Engineer: What is the target?

Analyst: It is a bacterial DNA-binding protein of the MmcQ/YjbR family, and the binder is a nanobody. All structures and effects here come from computation, not from experiment.

Engineer: The target sequence is: MSSPAEKLRRELDAVPGLRGRGPVSYDYGKWVDGTHHLLVTLFGERSAEEIGFLEIVGEGAEARGWGLPLAPQNPWGMQARLERAEEYLRRLLAAVEAATSQSR

The starting nanobody is: EVQLVESGGGLVQPGGSLRLSCAASGFTISDYVMAWFRQAPGKEREFVAESLNADRTDYGASVVGRFTMSRDDSKNTVYLQMNSLRAEDTAVYYCAAVTRDSRSFEFDYWGQGTLVTVSS

Modelled complex:
């Protein structure tokens, strides 16, 4: 059975592939949707973790990648949001791992 | 009352081409994100193409460069031109639709599918 840290790592590990192919709205939206559900499962609805993630990736049409700028350098486009989301998840994973090691 | 009806599937040799059609009724496609998906036996449904509007279409990695999706608003129909077909393109192809304002990731309407078989 996968631990919270293992589940977060799987979503984090998917990001380089998404960024490398450039912005494809379906793949962005699928990743955002899956990661959002995971964060709600792990931390609860309206948790700081969920809210912080949504602030980065967007909600509604933006969470699907619809209407987001295609240029890779645009700070509001899918590429930039994935970069920020990757860093955000890396911080969450580190916190989860630290909490787990304290139980000794 | 909403229907999506795919047609144009069939048997084709590797390297060949097919053009699929999806006729919509009960709504106007110009208000919708239209998409193609496919499902091979024993596999999960795979994203093929998504037309966000007249100017933007995104493709799955396995088909980019070979497949082209288009719209004809006067016929309320979308198409999938499939070129350079391979055996791994064998699947039932589904048309799907969702409004642009949808807050759900899922597509709301699905067709019954049309079978494409690529075999030598």
């Amino acid at each position: 059975m996968s631990s919270p840290a293992e589940k977060l790592r799987r979503e984090l590990d998917a990001v380089p592939g998404l960024r490398g192919r450039g912005p494809v709205s379906y793949d962005y939206g699928k990743w955002v949707d899956g990661t959002h559900h995971l964060l709600v499962t792990l931390f609860g609805e309206r948790s700081a973790e969920e809210i912080g993630f949504l602030e980065i990736v967007g909600e509604g049409a933006e969470a699907r990648g619809w209407g987001l700028p295609l240029a890779p350098q645009n700070p509001w486009g899918m590429q930039a949001r994935l970069e920020r989301a990757e860093e955000y998840l890396r911080r969450l994973l580190a916190a989860v791992e630290a909490a787990t090691s304290q139980s000794r | 009352e909403v229907q999506l009806v795919e047609s144009g599937g069939g048997l084709v040799q590797p390297g060949g081409s097919l053009r699929l059609s999806c006729a919509a009724s009960g709504f106007t496609i110009s208000d919708y994100v239209m998409a193609w998906f496919r499902q091979a036996p024993g596999k999960e449904r795979e994203f093929v193409a998504e037309s966000l509007n007249a100017d933007r279409t995104d493709y799955g990695a396995s088909v980019v460069g070979r497949f082209t999706m288009s719209r004809d608003d006067s016929k309320n129909t979308v198409y999938l031109q499939m070129n350079s077909l391979r055996a791994e393109d064998t699947a039932v192809y589904y048309c799907a639709a969702v409004t642009r304002d949808s807050r759900s990731f899922e597509f709301d309407y699905w067709g019954q599918g049309t079978l494409v078989t690529v075999s030598s």

Where is the site?

Analyst: It spans helical target residues, including S25, Y26, G29, K30, D33 and R64, and loop residues, including V24, G65 to L68, and L70. Numbering runs sequentially along each chain, with no antibody scheme.

Engineer: The first mutant is E50->I, in the binder's CDR2. The glutamate hydrogen-bonds to target W66. What happens?

Analyst: Computed binding goes down sharply, and no reliable complex emerges. Isoleucine's hydrocarbon side chain cannot accept a hydrogen bond, which probably costs the binder an anchor.

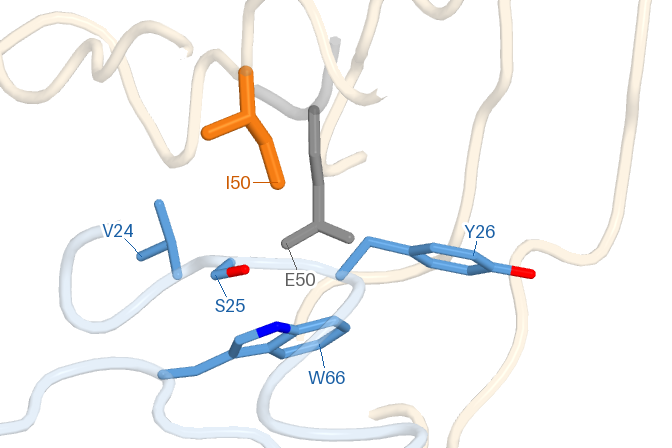
E50->I near target V24, S25, Y26 and W66, with the old side chain gray, the new one orange and the target blue. Each close-up shows one of several predicted models, with close polar atoms joined by dashes; only those that persist from model to model count as bonds in the text.

Engineer: What about A54->D, R56->F and F105->Y together? Binder A54 has no lasting contact, and R56 hydrogen-bonds to target S25 and rests against L70. In CDR3, F105 lies against target Y26, G29, K30 and D33, and its backbone bonds to R64.

Analyst: Predicted affinity is far lower, with no dependable pose. The added charge, the lost arginine or the extra hydroxyl could each be responsible.

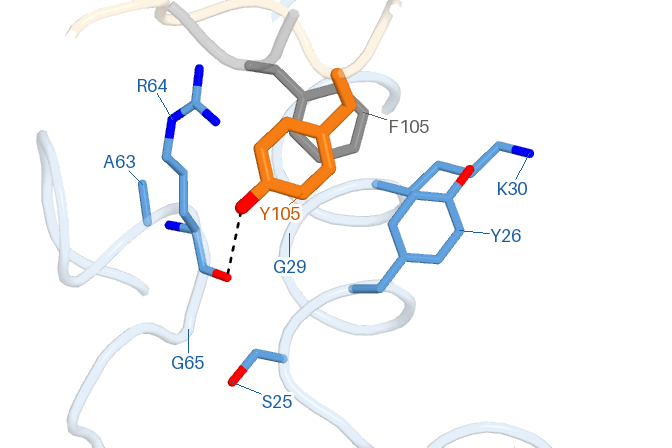
F105->Y with target Y26, G29, K30 and R64 among its neighbors.

Engineer: And D58->I? This CDR2 aspartate touches target V24 and hydrogen-bonds to both the side chain and backbone of S25.

Analyst: Computed binding goes down steeply, and the binder's placement becomes uncertain. A small carboxylate seems well suited to gripping the serine at two points, which isoleucine cannot do.

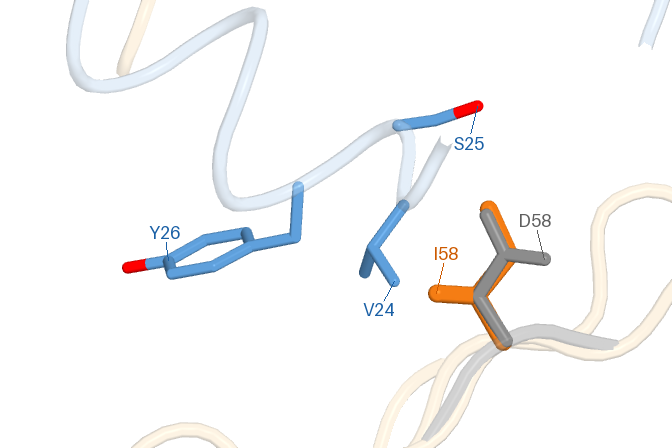
D58->I, overlaid on the earlier pose, beside target V24, S25 and Y26.

Engineer: In CDR3, R100 only grazes target A61 and W66. What does R100->P do?

Analyst: Predicted affinity is higher, so this becomes the running best. Proline grazes the same two residues, leaving the gain unexplained by contacts. Its ring may hold the loop in a useful shape.

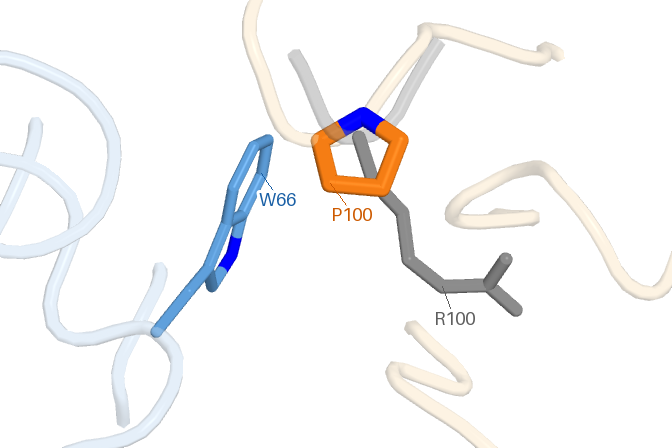
R100->P near target W66.

Engineer: On that background come V33->I, L52->M and S104->T. Binder V33, in CDR1, and L52 both lean on target W66, while the backbone of S104 bonds to target R64.

Analyst: Computed binding goes up, and all three edits join the running best. I33 reaches target R64 as well as W66, while M52 and T104 keep the old contacts. Binder E50 gains hydrogen bonds to target S25 and the Y26 backbone, and packs against Y26. Binder R56 loses its bond to S25, and V98 leaves W66. The fit may be snugger, but this mutant alone cannot apportion credit.

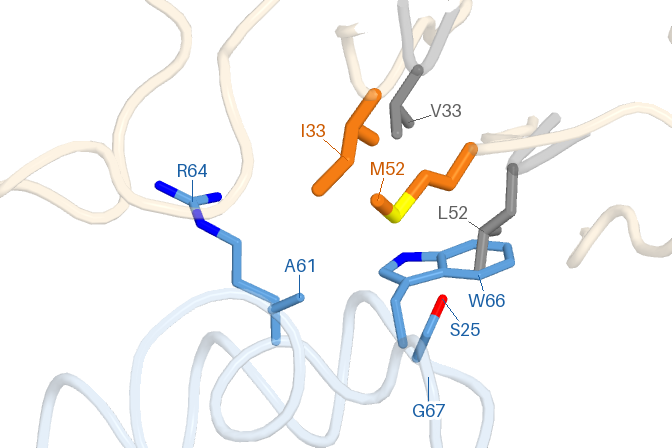
L52->M and V33->I with target S25, A61, R64, W66 and G67.

Engineer: How does D58->Y with Y59->W and V98->D fare? Binder D58 holds target S25 and touches V24, Y59 brushes V24, and V98 now sits against R64.

Analyst: It leaves predicted affinity much lower, without a trustworthy complex. Losing D58's hydrogen bonds is a plausible cause, given the isoleucine result, though the other edits may contribute.

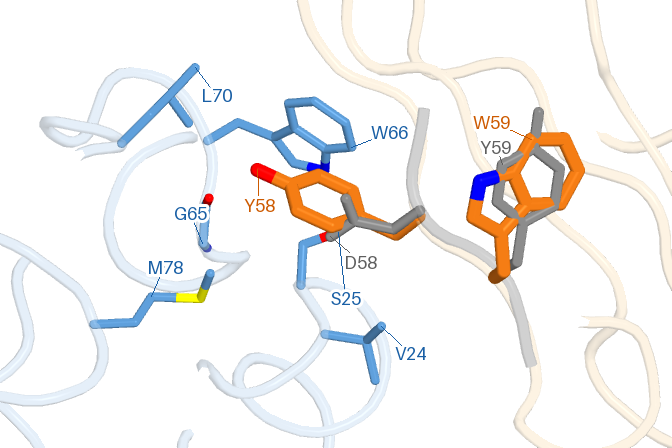
D58->Y and Y59->W, overlaid on the earlier pose, near target V24, S25, W66 and L70.

Engineer: Take V98->H alone, again replacing the valine next to target R64.

Analyst: Computed binding goes down. Histidine keeps that contact and adds a hydrogen bond to R64, but binder F107 loses touch with target Y26. The larger, polar ring may disturb CDR3 by more than the new bond repays.

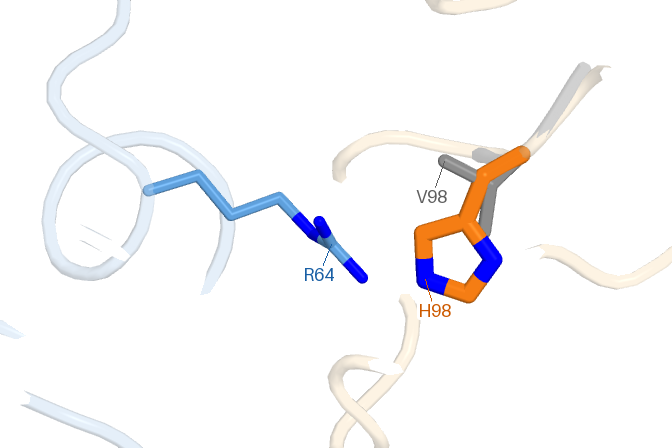
V98->H beside target R64.

Engineer: Next are I33->L, S51->V and Y59->V. Binder I33 contacts target R64 and W66, while S51 skims W66 and Y59 skims V24.

Analyst: Predicted affinity is lower by a wide margin, and no clear pose forms. Leucine's different branching might fit poorly, or the other edits might reshape CDR2. Their effects cannot be separated.

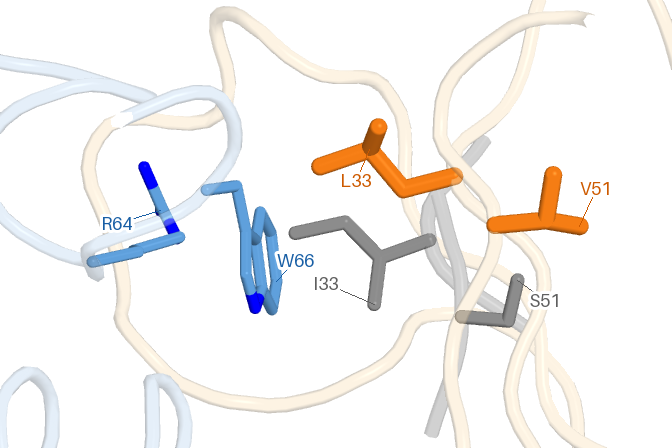
I33->L and S51->V with target R64 and W66.

Engineer: Suppose D58->Y comes with S102->L and T104->A. Binder D58 grips target S25, S102 hardly meets R64, and T104 bonds to R64 through its backbone.

Analyst: There is no convincing complex, and computed binding goes down a long way. Alanine could in principle keep a backbone bond, so suspicion falls again on losing D58, although the tyrosine is never tested alone.

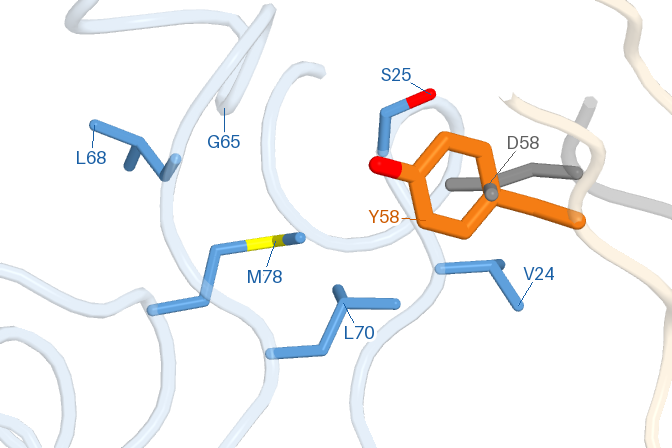
D58->Y among target V24, S25, G65, L68, L70 and M78.

Engineer: What about E50->L? In the running best, the glutamate hydrogen-bonds to target S25, W66 and the Y26 backbone, and lies against both aromatic residues.

Analyst: Predicted affinity is far lower, with the docking unresolved. Leucine, like isoleucine, offers bulk without polar atoms. This spot seems to need a hydrogen-bond acceptor despite its aromatic surroundings.

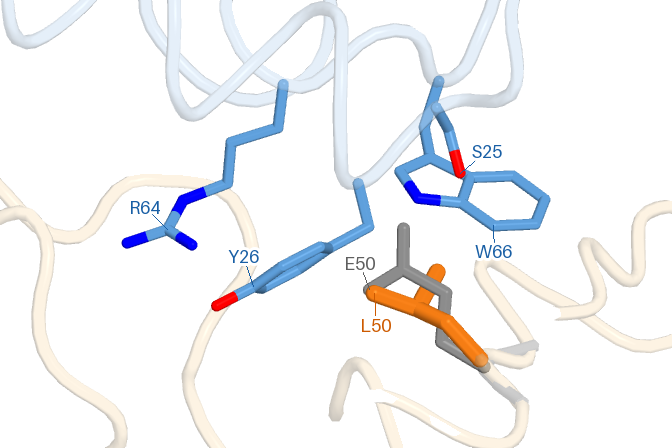
E50->L, overlaid on the earlier pose, with target S25, Y26, R64 and W66.

Engineer: I33->V restores the starting residue where isoleucine touches target R64 and W66. What follows?

Analyst: Computed binding goes down. Valine reaches only W66, and binder E50 loses its bond to S25 and its packing against Y26 and W66. Binder R56 regains S25, V98 regains W66, and the E106 backbone bonds to R64, evidently without compensating. This suggests that isoleucine's extra carbon contributes to the earlier three-edit gain.

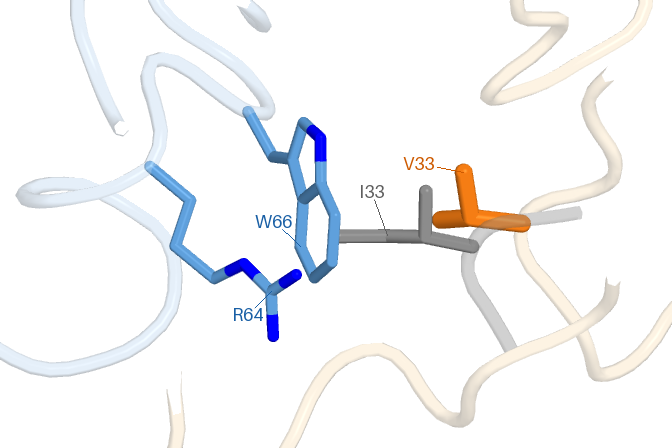
I33->V beside target R64 and W66.

Engineer: Now R56->F by itself. The arginine currently hydrogen-bonds to the backbone of target G65 and lies along W66 and L70.

Analyst: With phenylalanine, predicted affinity is much lower and no credible pose appears. Its ring cannot donate a hydrogen bond to the target loop's backbone, which may be the problem.

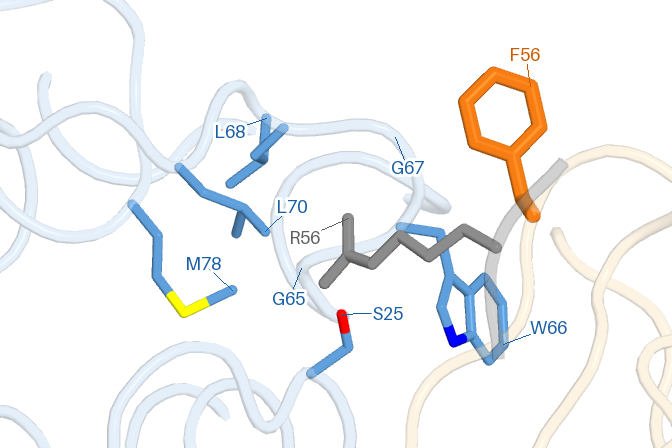
R56->F with target S25, G65 to L68, L70 and M78.

Engineer: And R56->W, replacing the same contacts with target G65, W66 and L70?

Analyst: Computed binding goes up, making this the running best. Tryptophan spreads over target S25, G65, W66, G67 and L70 and hydrogen-bonds to the L68 backbone. Binder F47 gains target V24, M52 gains G67, and D58 shifts its packing from V24 to S25, while E50 lets go of Y26. The indole probably succeeds by combining a broad face with an NH donor that phenylalanine lacks. Glycines, having no side chain, let such a ring lie close to the backbone.

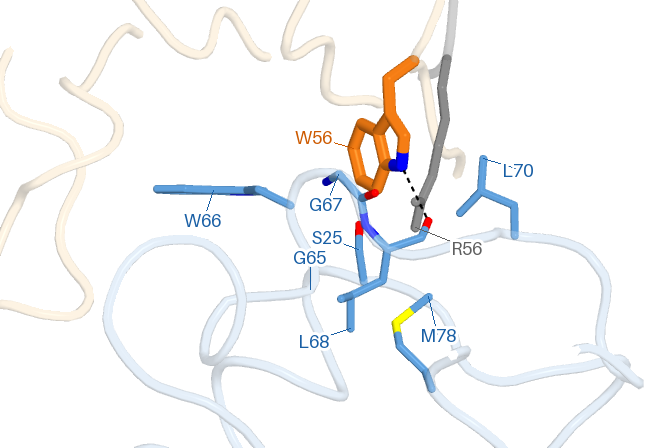
R56->W with target S25, G65 to L68, L70 and M78.

Engineer: Binder T99 makes only glancing contact with target W66. What does T99->M bring?

Analyst: Predicted affinity is essentially unchanged, and the running best keeps threonine. Methionine is just as peripheral, so its added length apparently finds nothing to hold.

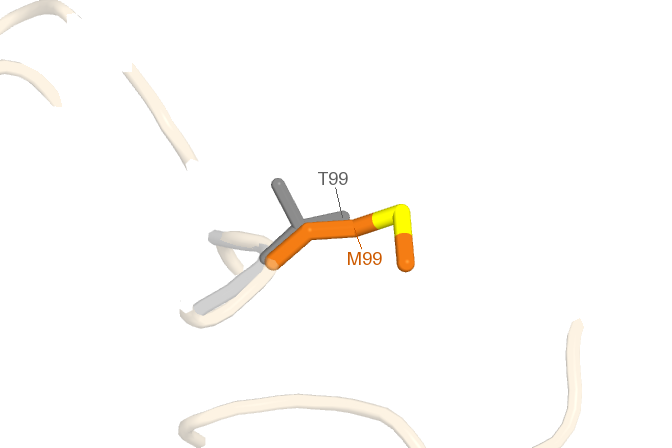
T99->M, with no target residue near enough to draw.

Engineer: What about W56->G? The tryptophan covers target S25, G65 to G67 and L70, and bonds to the L68 backbone.

Analyst: Computed binding goes down heavily. Glycine keeps just a faint contact with W66. Binder E50 also loses its bonds to S25 and W66, and M52 loses G67, so the large ring seems to support its neighbors' contacts too.

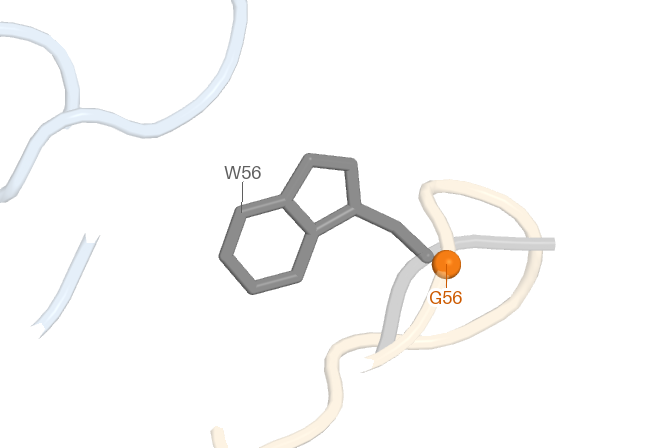
W56->G, with the old binder overlaid on the new pose and no target residue near enough to draw.

Engineer: And W56->I, in place of that same ring across the target loop?

Analyst: Predicted affinity is again far lower, this time without a reliable pose. Isoleucine has neither a flat face nor a side-chain donor, so hydrophobicity alone appears insufficient.

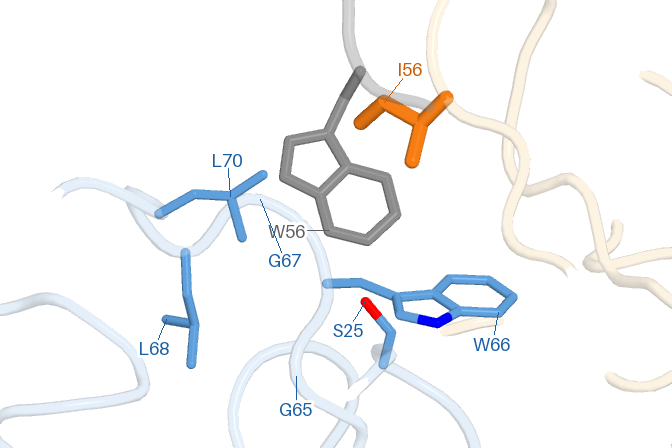
W56->I with target S25, G65 to L68 and L70.

Engineer: Consider W56->Q, T57->Y and E106->Y. Binder W56 spans the loop, T57 brushes target L70, and E106 has no persistent contact.

Analyst: Computed binding goes down greatly. Q56 only skims target G67 and L70, and Y57 finds no stable partner. Binder E50 loses its bond to S25, and D58 loses L70. New backbone bonds from binder Y106 to target R64 and from P100 to A61 do not make up the difference. Glutamine can donate a hydrogen bond but lacks the indole's area, a likely cause that this mutant does not isolate.

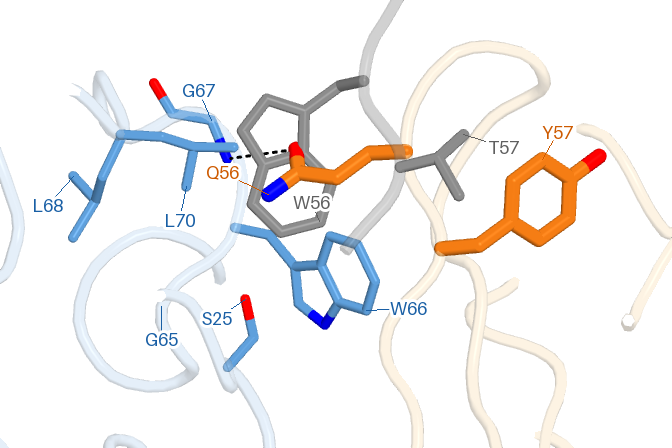
W56->Q and T57->Y with target S25, G65 to L68 and L70.

Engineer: Which design is best overall?

Analyst: The one carrying V33->I, L52->M, R56->W, R100->P and S104->T. Its predicted affinity is far higher than the starting nanobody's, and its interface is modelled with confidence.

Its sequence is: EVQLVESGGGLVQPGGSLRLSCAASGFTISDYIMAWFRQAPGKEREFVAESMNADWTDYGASVVGRFTMSRDDSKNTVYLQMNSLRAEDTAVYYCAAVTPDSRTFEFDYWGQGTLVTVSS

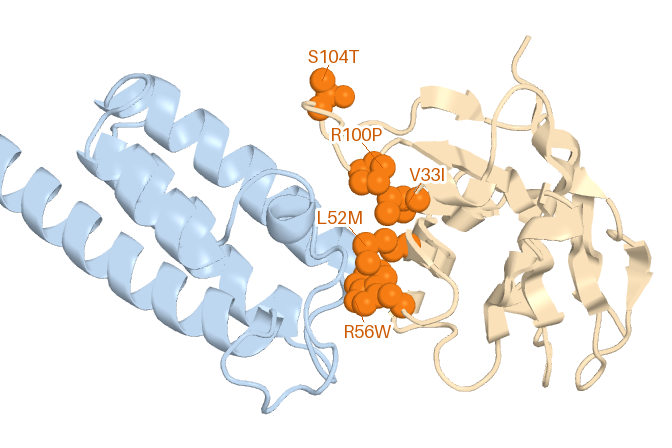
The final complex, with the target pale blue, the binder pale orange and the changed side chains as orange spheres.

Engineer: So what does this target want from a binder?

Analyst: The predictions favor hydrophobic side chains around target W66, supplied by binder I33, M52 and V98, with isoleucine preferred to valine at 33. Beside them belong carboxylates: binder E50 bonds to target S25 and W66, and D58 holds S25 at two points. Binder position 56 does best with tryptophan, which covers the target loop and bonds to its backbone.

Binder F37, F47 and F105 surround target Y26, though none is tested alone, and the T104 backbone bonds to target R64. Proline is favored at binder position 100, perhaps for loop shape.

The predictions argue against aliphatic replacements for binder E50 or D58, histidine at 98, and phenylalanine, isoleucine or glycine at 56. They favor close packing that preserves the hydrogen bonds to target S25 and W66.